Q: The target is the co-chaperone DjlA N-terminal domain-containing protein from Mesorhizobium.

Target sequence: MLGRLFGGKAKEAINQFSGNKDFLEGMCAVCALTAAADGSIDDAEIDQAITSIKANSAIAAGFGAAEIESVFGKMASKVNNRVGRMELKNEIRQVIDRDKTGQMGQALILAGLDVADQGGIDDKEETVLKELAGICNVDYNRLKNG

Starting minibinder: MSRLARALVNFAKRQLQLYRLIVEAARRSGEPVSRADRESFEVVAPVATARAGAFAPPRSRRRIRRGYRELGREIKRN

Folding the sequences together gives this model.
């Protein structure tokens, strides 16, 4: 029958971040765009980004490694051209539009900062993150410094 | 190794920010912080405060330690 009667409500009832598919998808899109700030993403950058996403406590609590890798791989396949990058930015906007907590944007940009910050943030990655912060309705400097 | 130390301290600060968002989201929804997130916090907080103790300047390490302690009390109340 409809084994999907509880899908949407079950997601909202569980948690705003842990197990929230919008959070996983938004995070993967933000992280892929950030890692590809110079125009492309290679295997080492993919591996590093996945490691950073798995280190996010809310993601780790709600999703298995295989699902994280699958979602990120989908996003990473889109970042090597302008149309794909525009699609990911639109997806992030849709995640923010659906977010009822008002906290999703901050959580997404924190994840992007984790990908970029290796003891300092590259200028190209910071430019991408500032643009994404605008999409997420986040004060970038306050969040980076706060 | 200064870059690595800086990265670990910055990660600890951002984890604190993330847990603050988790607590606020739970409060807005009228739900307690999930068991998974509470258990995760109990693992992360000691590691993050130890890293701050080892690598952060005195003011920063005190602020990080205080933040995790205060949040831990708030999570337990929920």
């Amino acid at each position: 029958m409809l084994g999907r009667l509880f899908g949407g409500k079950a997601k909202e009832a569980i948690n705003q971040f842990s197990g929230n598919k919008d959070f996983l998808e938004g995070m993967c899109a933000v992280c892929a765009l950030t890692a590809a700030a110079d125009g492309s993403i290679d295997d080492a950058e993919i591996d590093q980004a996945i490691t950073s996403i798995k280190a996010n406590s809310a993601i780790a609590a709600g999703f298995g490694a295989a699902e994280i890798e699958s979602v990120f791989g989908k996003m990473a396949s889109k970042v090597n051209n302008r149309v794909g990058r525009m699609e990911l930015k639109n997806e992030i906007r849709q995640v923010i539009d659906r977010d009822k907590t008002g906290q999703m944007g901050q959580a997404l940009i924190l994840a992007g900062l984790d990908v970029a910050d290796q003891g300092g943030i590259d200028d190209k990655e910071e430019t991408v993150l500032k643009e994404l912060a605008g999409i997420c309705n986040v004060d970038y400097n306050r969040l980076k410094n706060g | 190794m200064s870059r690595l130390a800086r990265a670990l301290v910055n990660f600890a600060k951002r984890q604190l920010q993330l847990y603050r968002l988790i607590v606020e989201a739970a409060r807005r929804s009228g739900e307690p912080v999930s068991r998974a997130d509470r258990e995760s916090f109990e693992v992360v907080a000691p590691v993050a405060t130890a890293r701050a103790g080892a690598f952060a300047p005195p003011r920063s390490r005190r602020r990080i330690r205080r933040g995790y302690r205060e949040l831990g009390r708030e999570i337990k109340r929920n």

A: All structures and binding effects described here are computed predictions, not measurements.

Q: Is predicted binding preserved when the binder carries Arg28→Glu?

A: No, it is greatly reduced. Arg28, on the binder's first helix, hydrogen-bonds to the backbone of target Thr101, whereas the variant cannot be placed reliably. Glutamate is shorter and cannot donate that bond, which may explain the loss. The starting design remains the parent.

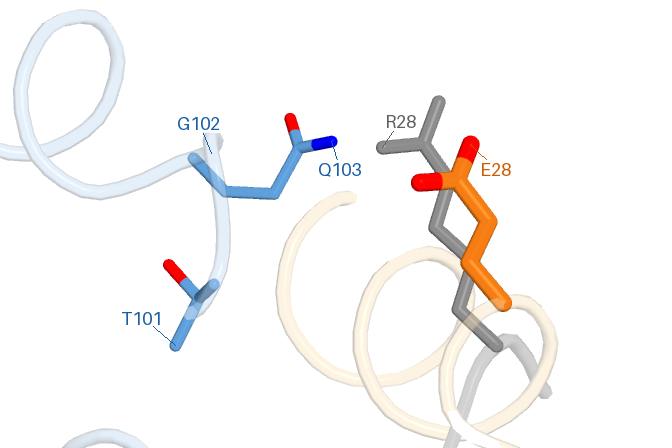
Arg28→Glu near target Thr101 and Gln103, with the old side chain gray, the new one orange and target residues blue. In every panel, a dashed line is a polar contact in that particular model; the text goes by what most predictions agree on, which may be fewer bonds.

Q: Is the expected effect of Asp37→Pro on affinity enhancing, neutral or detrimental?

A: Enhancing. Asp37, on the second helix, only grazes target Asn15, Ser18, Ala58 and Ala61. Proline rests against Ser18, and binder Leu18 gains contact with target Ala107. Shedding a charge that has no partner may help. This variant becomes the parent.

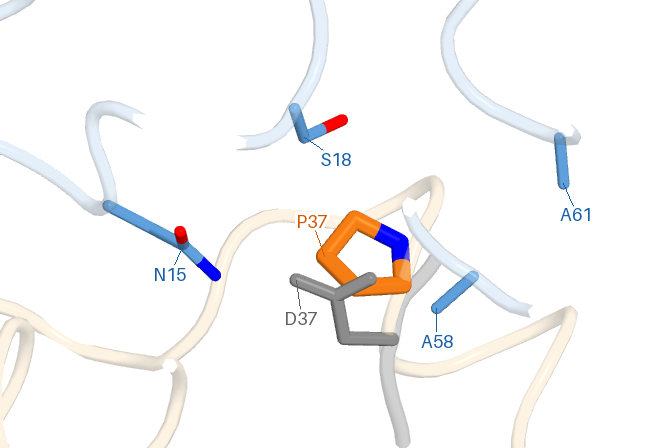
Asp37→Pro with target Asn15, Ser18, Ala58 and Ala61.

Q: Which way is Ser29→Arg predicted to shift affinity?

A: Sharply downward. Ser29, at the end of the first helix, just brushes target Ile14, and with arginine no dependable binding arrangement emerges. So faint an original contact does not explain the drop. The parent stays.

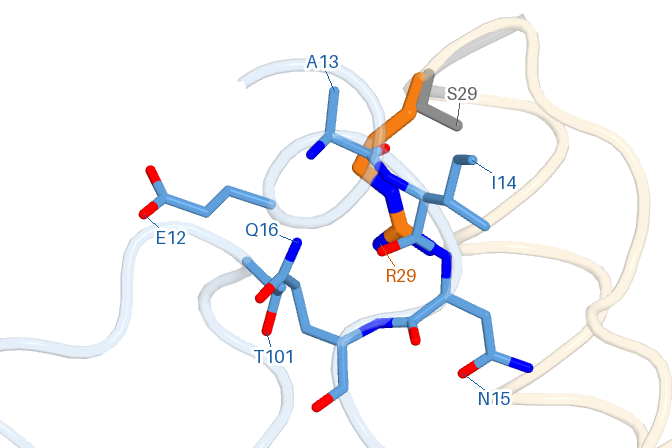
Ser29→Arg, overlaid on the parent's pose, near target Ala13, Ile14, Asn15 and Gln16.

Q: Claim: Arg3→Ala, Arg14→Met and Ser40→Asp together make a better predicted binder than the parent. Agree or disagree?

A: Disagree; it is predicted to bind far worse, with no trustworthy placement. In the parent, Arg3 touches target Gly119, and Ser40 touches target Ser57. Arg14 lies along target Leu110 and Leu113 and forms salt bridges with Asp114 and Asp117. Uncharged methionine cannot make those bridges, a plausible cause, though the three replacements are not separated.

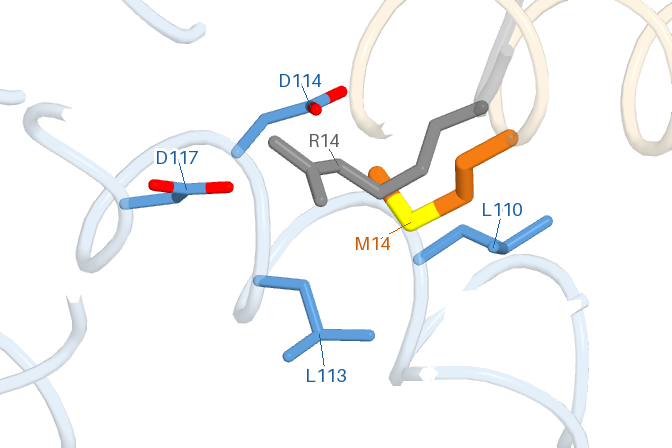
Arg14→Met, overlaid on the parent's pose, with target Leu110, Leu113, Asp114 and Asp117.

Q: Does modelled binding survive Ile22→Phe?

A: No, it falls steeply. Ile22, on the first helix, sits against target Phe17, but the variant's position on the target is uncertain. Both side chains are hydrophobic, so the trouble is probably shape: a broad, rigid ring may not fit where isoleucine does.

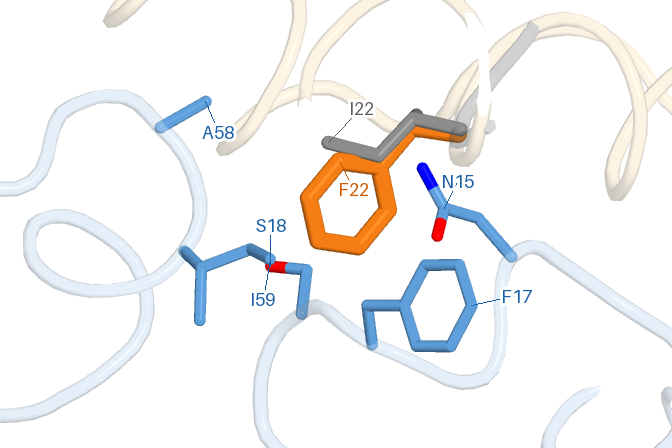
Ile22→Phe, overlaid on the parent's pose, near target Phe17, Ala58 and Ile59.

Q: How would you classify the predicted effect of Pro37→Val?

A: Enhancing. Proline lies against target Ser18, while valine only skims Ser18 and Ala61. The gains appear on the binder's first helix: Gln15 hydrogen-bonds to the backbone of target Ala58, Leu18 meets that same alanine, and Ala25 meets target Phe17. Valine may therefore act indirectly, letting that helix settle better. This is the new parent.

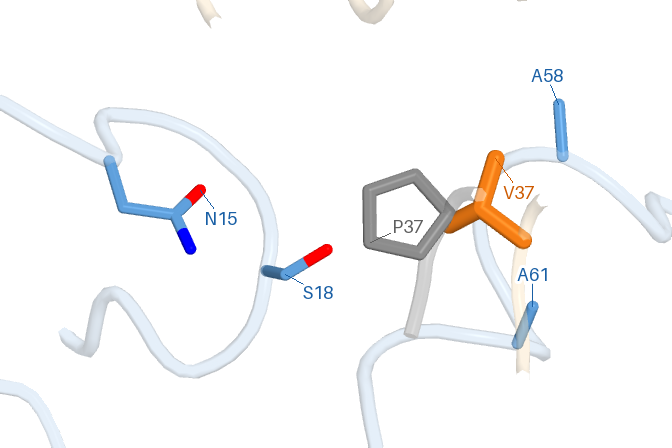
Pro37→Val with target Ser18 and Ala61.

Q: Predict the direction in which Arg3→Asp with Arg6→Thr shifts affinity.

A: Downward; affinity likely drops a long way. These arginines, early in the first helix, hydrogen-bond to the backbone of target Gln118 and Gly119, respectively. Asp3 hardly reaches Gly119, and Thr6 makes no lasting contact. Binder Gln15 also loses its bond to the target Ser57 backbone, and binder Ser29 its contact with target Ile14. Long hydrogen-bond donors seem to suit the Gln118 loop.

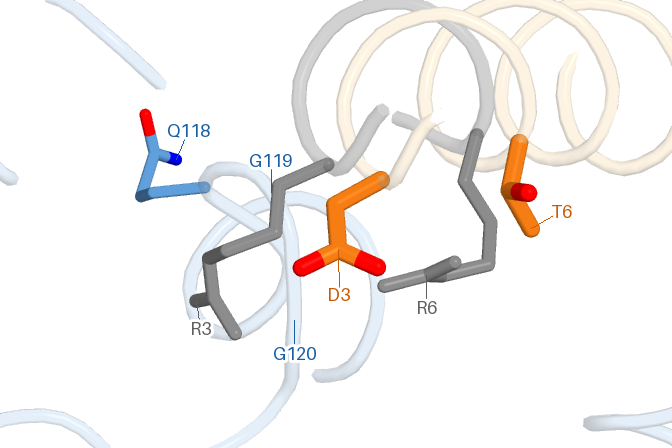
Arg3→Asp and Arg6→Thr beside target Gln118, Gly119 and Gly120.

Q: Suppose I claim that Arg6→Glu with Lys13→Thr beats the parent in the predictions. Do you agree?

A: No; it is expected to bind much worse, and its placement is unresolved. In the parent, Arg6 bonds to the backbone of target Gly119, while Lys13 only grazes target Gly146. Losing the arginine is the likelier cause, since glutamate cannot donate that bond, but neither replacement is tested alone.

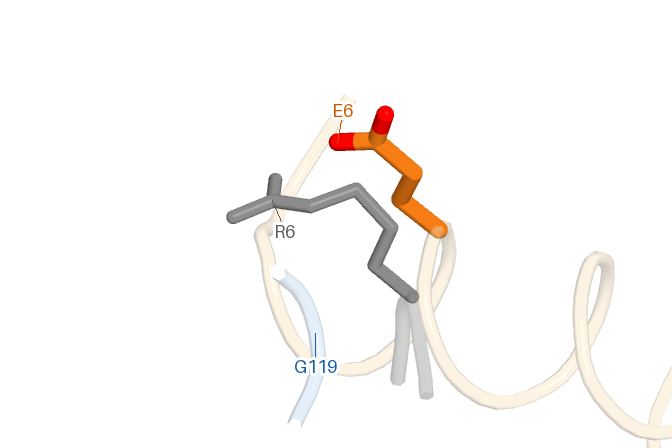
Arg6→Glu, overlaid on the parent's pose, beside target Gly119.

Q: Is predicted binding preserved with Ala36→Glu and Asn78→Gln?

A: Preserved and improved. Ala36, on the second helix, rests against target Ala61, which glutamate touches only lightly. Position 78, the binder's last residue, has no steady contact in either form. The contacts do not explain the gain or show which replacement supplies it. Both are carried forward in the new parent.

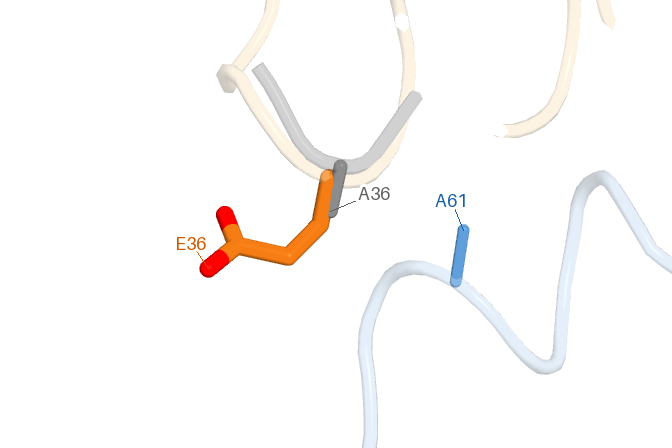
Ala36→Glu beside target Ala61.

Q: Classify the computed effect of Arg62→Glu: enhancing, neutral or detrimental?

A: Neutral. Position 62 is on the binder's third helix, and neither side chain engages the target, which presumably is why a charge reversal is tolerated. The parent keeps arginine.

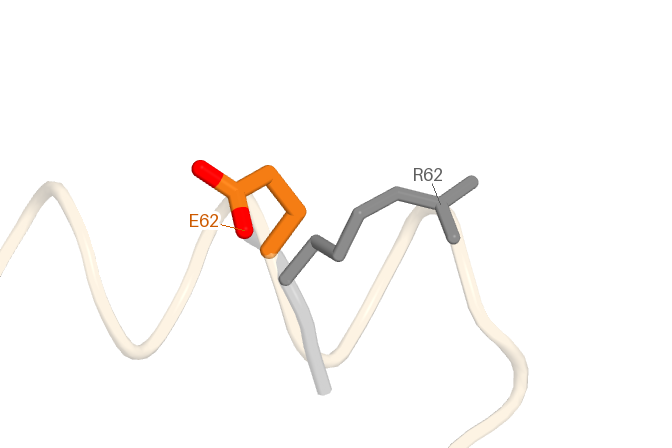
Arg62→Glu, with no target residue close enough to draw.

Q: Where is affinity expected to go with Leu18→Tyr and Arg28→Glu?

A: Steeply downward. Leu18 nestles among target Ala58, Ile59, Ala107 and Leu110. Tyrosine loses Ile59 but adds hydrogen bonds to target Asn56 and the Ala111 backbone, while binder Gln17 gains one to the target Leu143 backbone. Arg28 brushes target Thr101 and Gln103, and glutamate brushes only Gln103. Extra hydrogen bonds thus guarantee nothing. Because Arg28→Glu alone was already damaging in the starting design, tyrosine cannot be singled out.

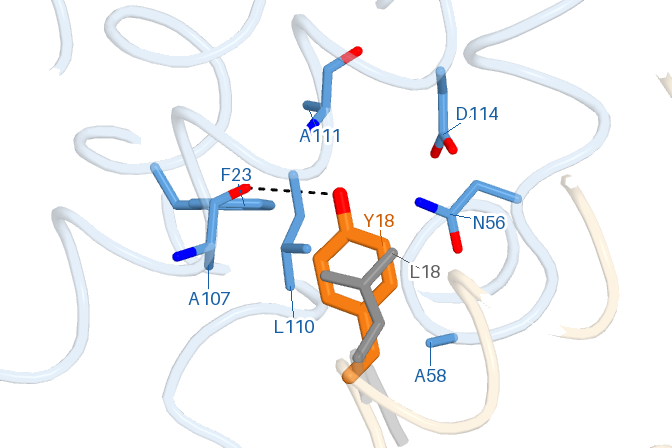
Leu18→Tyr among target Asn56, Ala58, Ala107, Leu110 and Ala111.

Q: Claim: Phe11→His with Glu31→Trp improves on the parent's predicted binding. Agree or disagree?

A: Disagree; it is about equal. Phe11 lies against target Ala55 and Asp114, whereas histidine trades that packing for a hydrogen bond to Asp114. In the loop after the first helix, Glu31 has no stable partner, while tryptophan reaches target Lys11 and Ile14. Each replacement may be harmless, or their effects may cancel. Neither is kept.

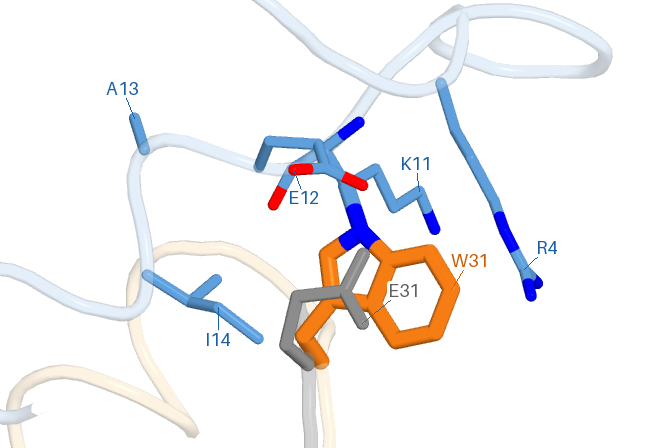
Glu31→Trp near target Lys11 and Ile14.

Q: Does binding hold up in the model with Tyr19→Phe, Arg28→Glu and Glu36→Ser?

A: No, it is much reduced. Tyr19 hydrogen-bonds to the backbone of target Ala58; phenylalanine, lacking the hydroxyl, simply rests on Ser57 and Ala58. Glu28 keeps only a faint contact with target Thr101, and Ser36 skims target Ser18, Ala61 and Gly62. Binder Leu21 also loses target Phe17. The missing hydroxyl may matter, but Arg28→Glu is again a suspect.

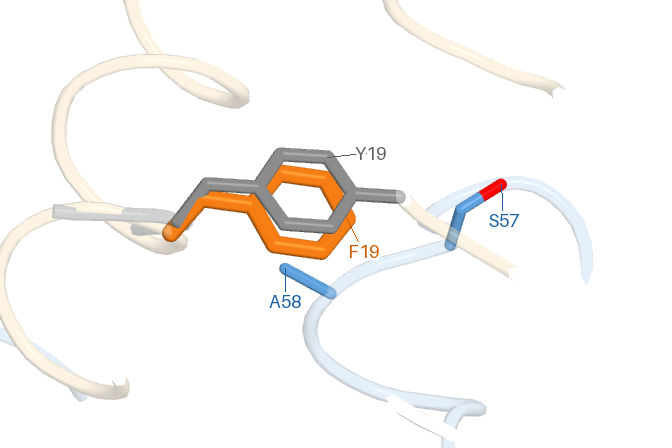
Tyr19→Phe beside target Ser57 and Ala58.

Q: Is Leu21→Phe predicted to be enhancing, neutral or detrimental?

A: Strongly detrimental. Leu21 fits among target Phe17, Gln103, Gln106 and Ala107. The ring keeps both glutamines but exchanges Phe17 and Ala107 for Leu110 and Leu143. Binder Glu24, Arg28 and Glu36 gain contacts, yet binder Gln15 loses its bond to the target Ser57 backbone. The larger side chain appears to change how the helix sits. Leucine stays.

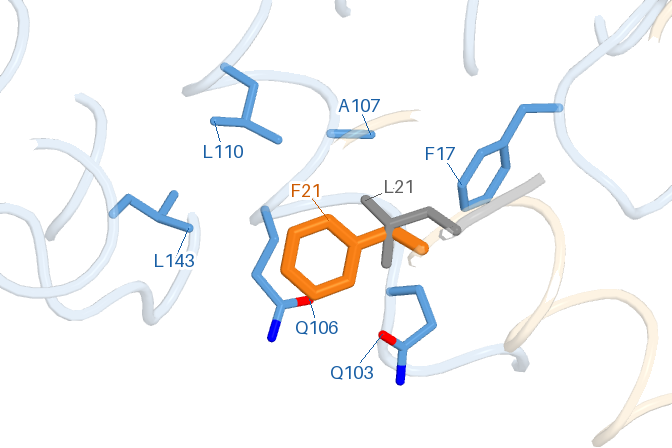
Leu21→Phe among target Phe17, Gln103, Gln106, Ala107, Leu110 and Leu143.

Q: In which direction should Arg6→Thr, Ile22→Ala and Ala25→Tyr move computed affinity?

A: Far downward. The binder shifts on the target, and Thr6 lacks arginine's bond to target Gly119. Ile22 contacts target Phe17 and Ala58, but alanine only grazes Gln16. Tyrosine at 25 leaves Phe17 for target Thr101. Binder Leu21 loses Phe17 too, and binder Gln15 its bond to target Ser57. Abandoning Phe17 probably contributes, although no single replacement can be blamed.

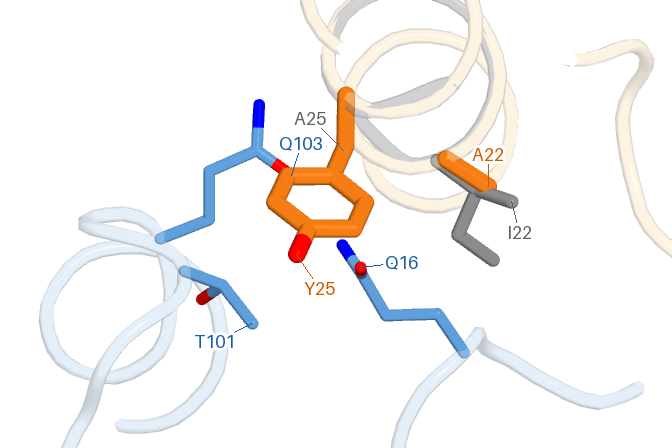
Ala25→Tyr and Ile22→Ala near target Gln16, Thr101 and Gln103, with the old binder overlaid on the new pose.

Q: Claim: the Ser29→Asp variant is a better predicted binder than the parent. Agree or disagree?

A: Disagree; it comes out far worse. Serine's light contact with target Ile14 gives way to equally light ones with Asn15 and Gln16, and binder Gln15 loses its bond to the target Ser57 backbone. Aspartate finds no firm partner, though these small changes hardly explain so large a loss.

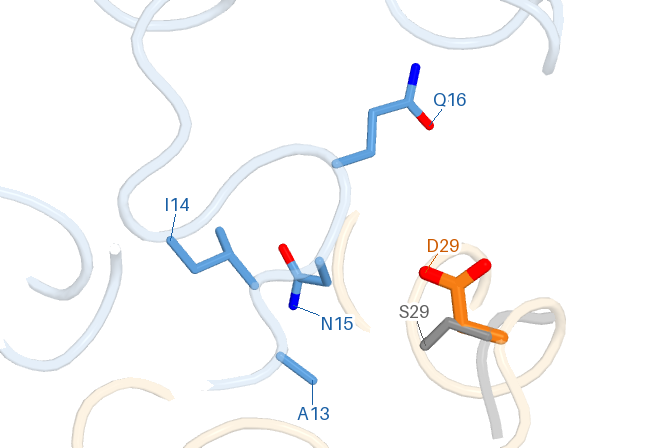
Ser29→Asp near target Ile14, Asn15 and Gln16.

Q: Is binding expected to be preserved with Arg14→Ile?

A: No, it is severely reduced, and no credible complex emerges. Arginine's long stem lies against target Leu110 and Leu113 while its charged tip pairs with Asp114 and Asp117. Isoleucine offers only hydrophobic surface. This replacement is isolated, supporting the inference that the site needs both reach and positive charge.

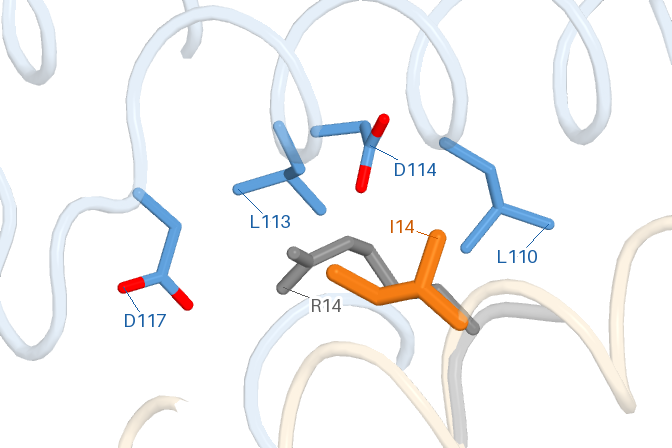
Arg14→Ile, overlaid on the parent's pose, with target Leu110, Leu113, Asp114 and Asp117.

Q: How do the predictions classify Phe11→Met, Leu21→Lys and Glu31→Pro together?

A: Very detrimental, with no reliable placement. In the parent, Phe11 contacts target Ala55 and Asp114, Leu21 sits among target Phe17, Gln103, Gln106 and Ala107, and Glu31 has no lasting contact. Putting a charge into leucine's partly hydrophobic site could be costly, but the other replacements may contribute.

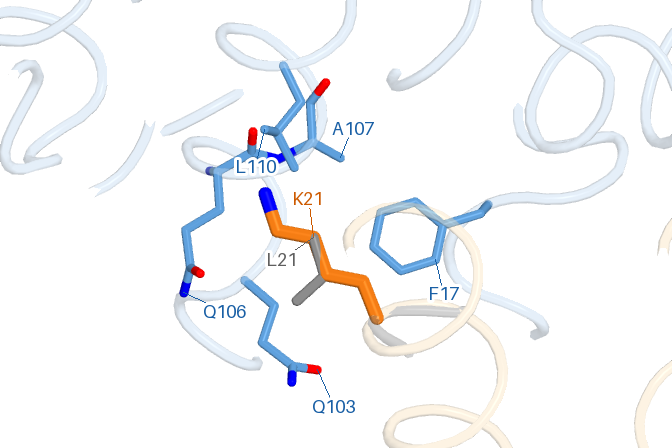
Leu21→Lys, overlaid on the parent's pose, near target Phe17, Gln103, Gln106 and Ala107.

Q: Predict how Leu4→Glu, Ser29→Arg and Arg65→Ile shift affinity.

A: Upward; affinity likely rises. Positions 4 and 65 have no steady target contact before or after. Where Ser29 only brushes target Ile14, arginine lies along Ala13 and Asn15 and hydrogen-bonds to Gln16. Binder Arg3 gains contact with target Gly119, while binder Leu21 loses target Phe17 and Gln103. Ser29→Arg alone was very damaging in an earlier parent, so its effect apparently depends on the surrounding sequence, and it cannot take sole credit. All three are kept.

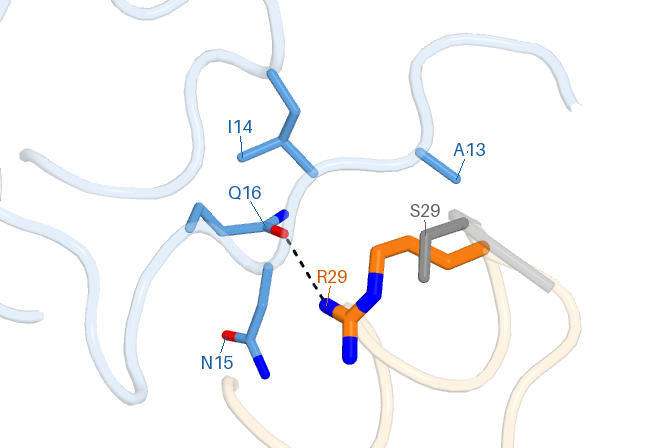
Ser29→Arg with target Ala13, Ile14, Asn15 and Gln16.

Q: Which design is best overall?

A: That last variant, which is predicted to bind far better than the start and has a confidently modelled interface. It carries Leu4→Glu, Ser29→Arg, Ala36→Glu, Asp37→Val, Arg65→Ile and Asn78→Gln.

Final sequence: MSREARALVNFAKRQLQLYRLIVEAARRRGEPVSREVRESFEVVAPVATARAGAFAPPRSRRRIIRGYRELGREIKRQ

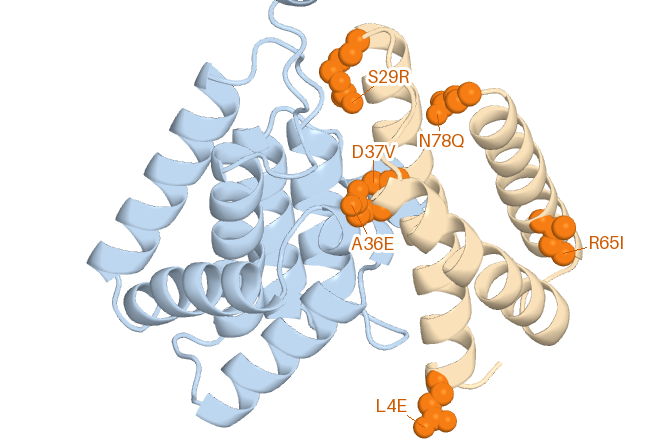
The whole final complex, with the target pale blue, the binder pale orange and side chains that differ from the start as orange spheres.

Q: What does this target want from a binder?

A: The predictions favor an interface carried by the first helix. At one end, binder Arg3 and Arg6 donate hydrogen bonds to the backbone of target Gln118 and Gly119. Binder Arg14 bridges target Asp114 and Asp117, with Asn10 also bonding to Asp117. Binder Phe11 covers target Ala55 and Asp114, though histidine may serve.

Farther along, they favor medium-sized aliphatic side chains at binder positions 18, 21 and 22 and a small alanine at 25, facing target Phe17, Ala58, Ile59, Ala107 and Leu110. Binder Gln15 and Gln17 add hydrogen bonds to the target's backbone, and Tyr19 rests on target Ala58. Arg29 can grip the target's loop at Gln16, but only in a suitable sequence. On the second helix, valine at 37 is preferred to proline or aspartate.

The predictions disfavor phenylalanine at 21 or 22, glutamate at 28, aspartate at 29 and loss of Arg14. Every variant lacking Arg3 or Arg6 also fares badly, although always with other replacements present.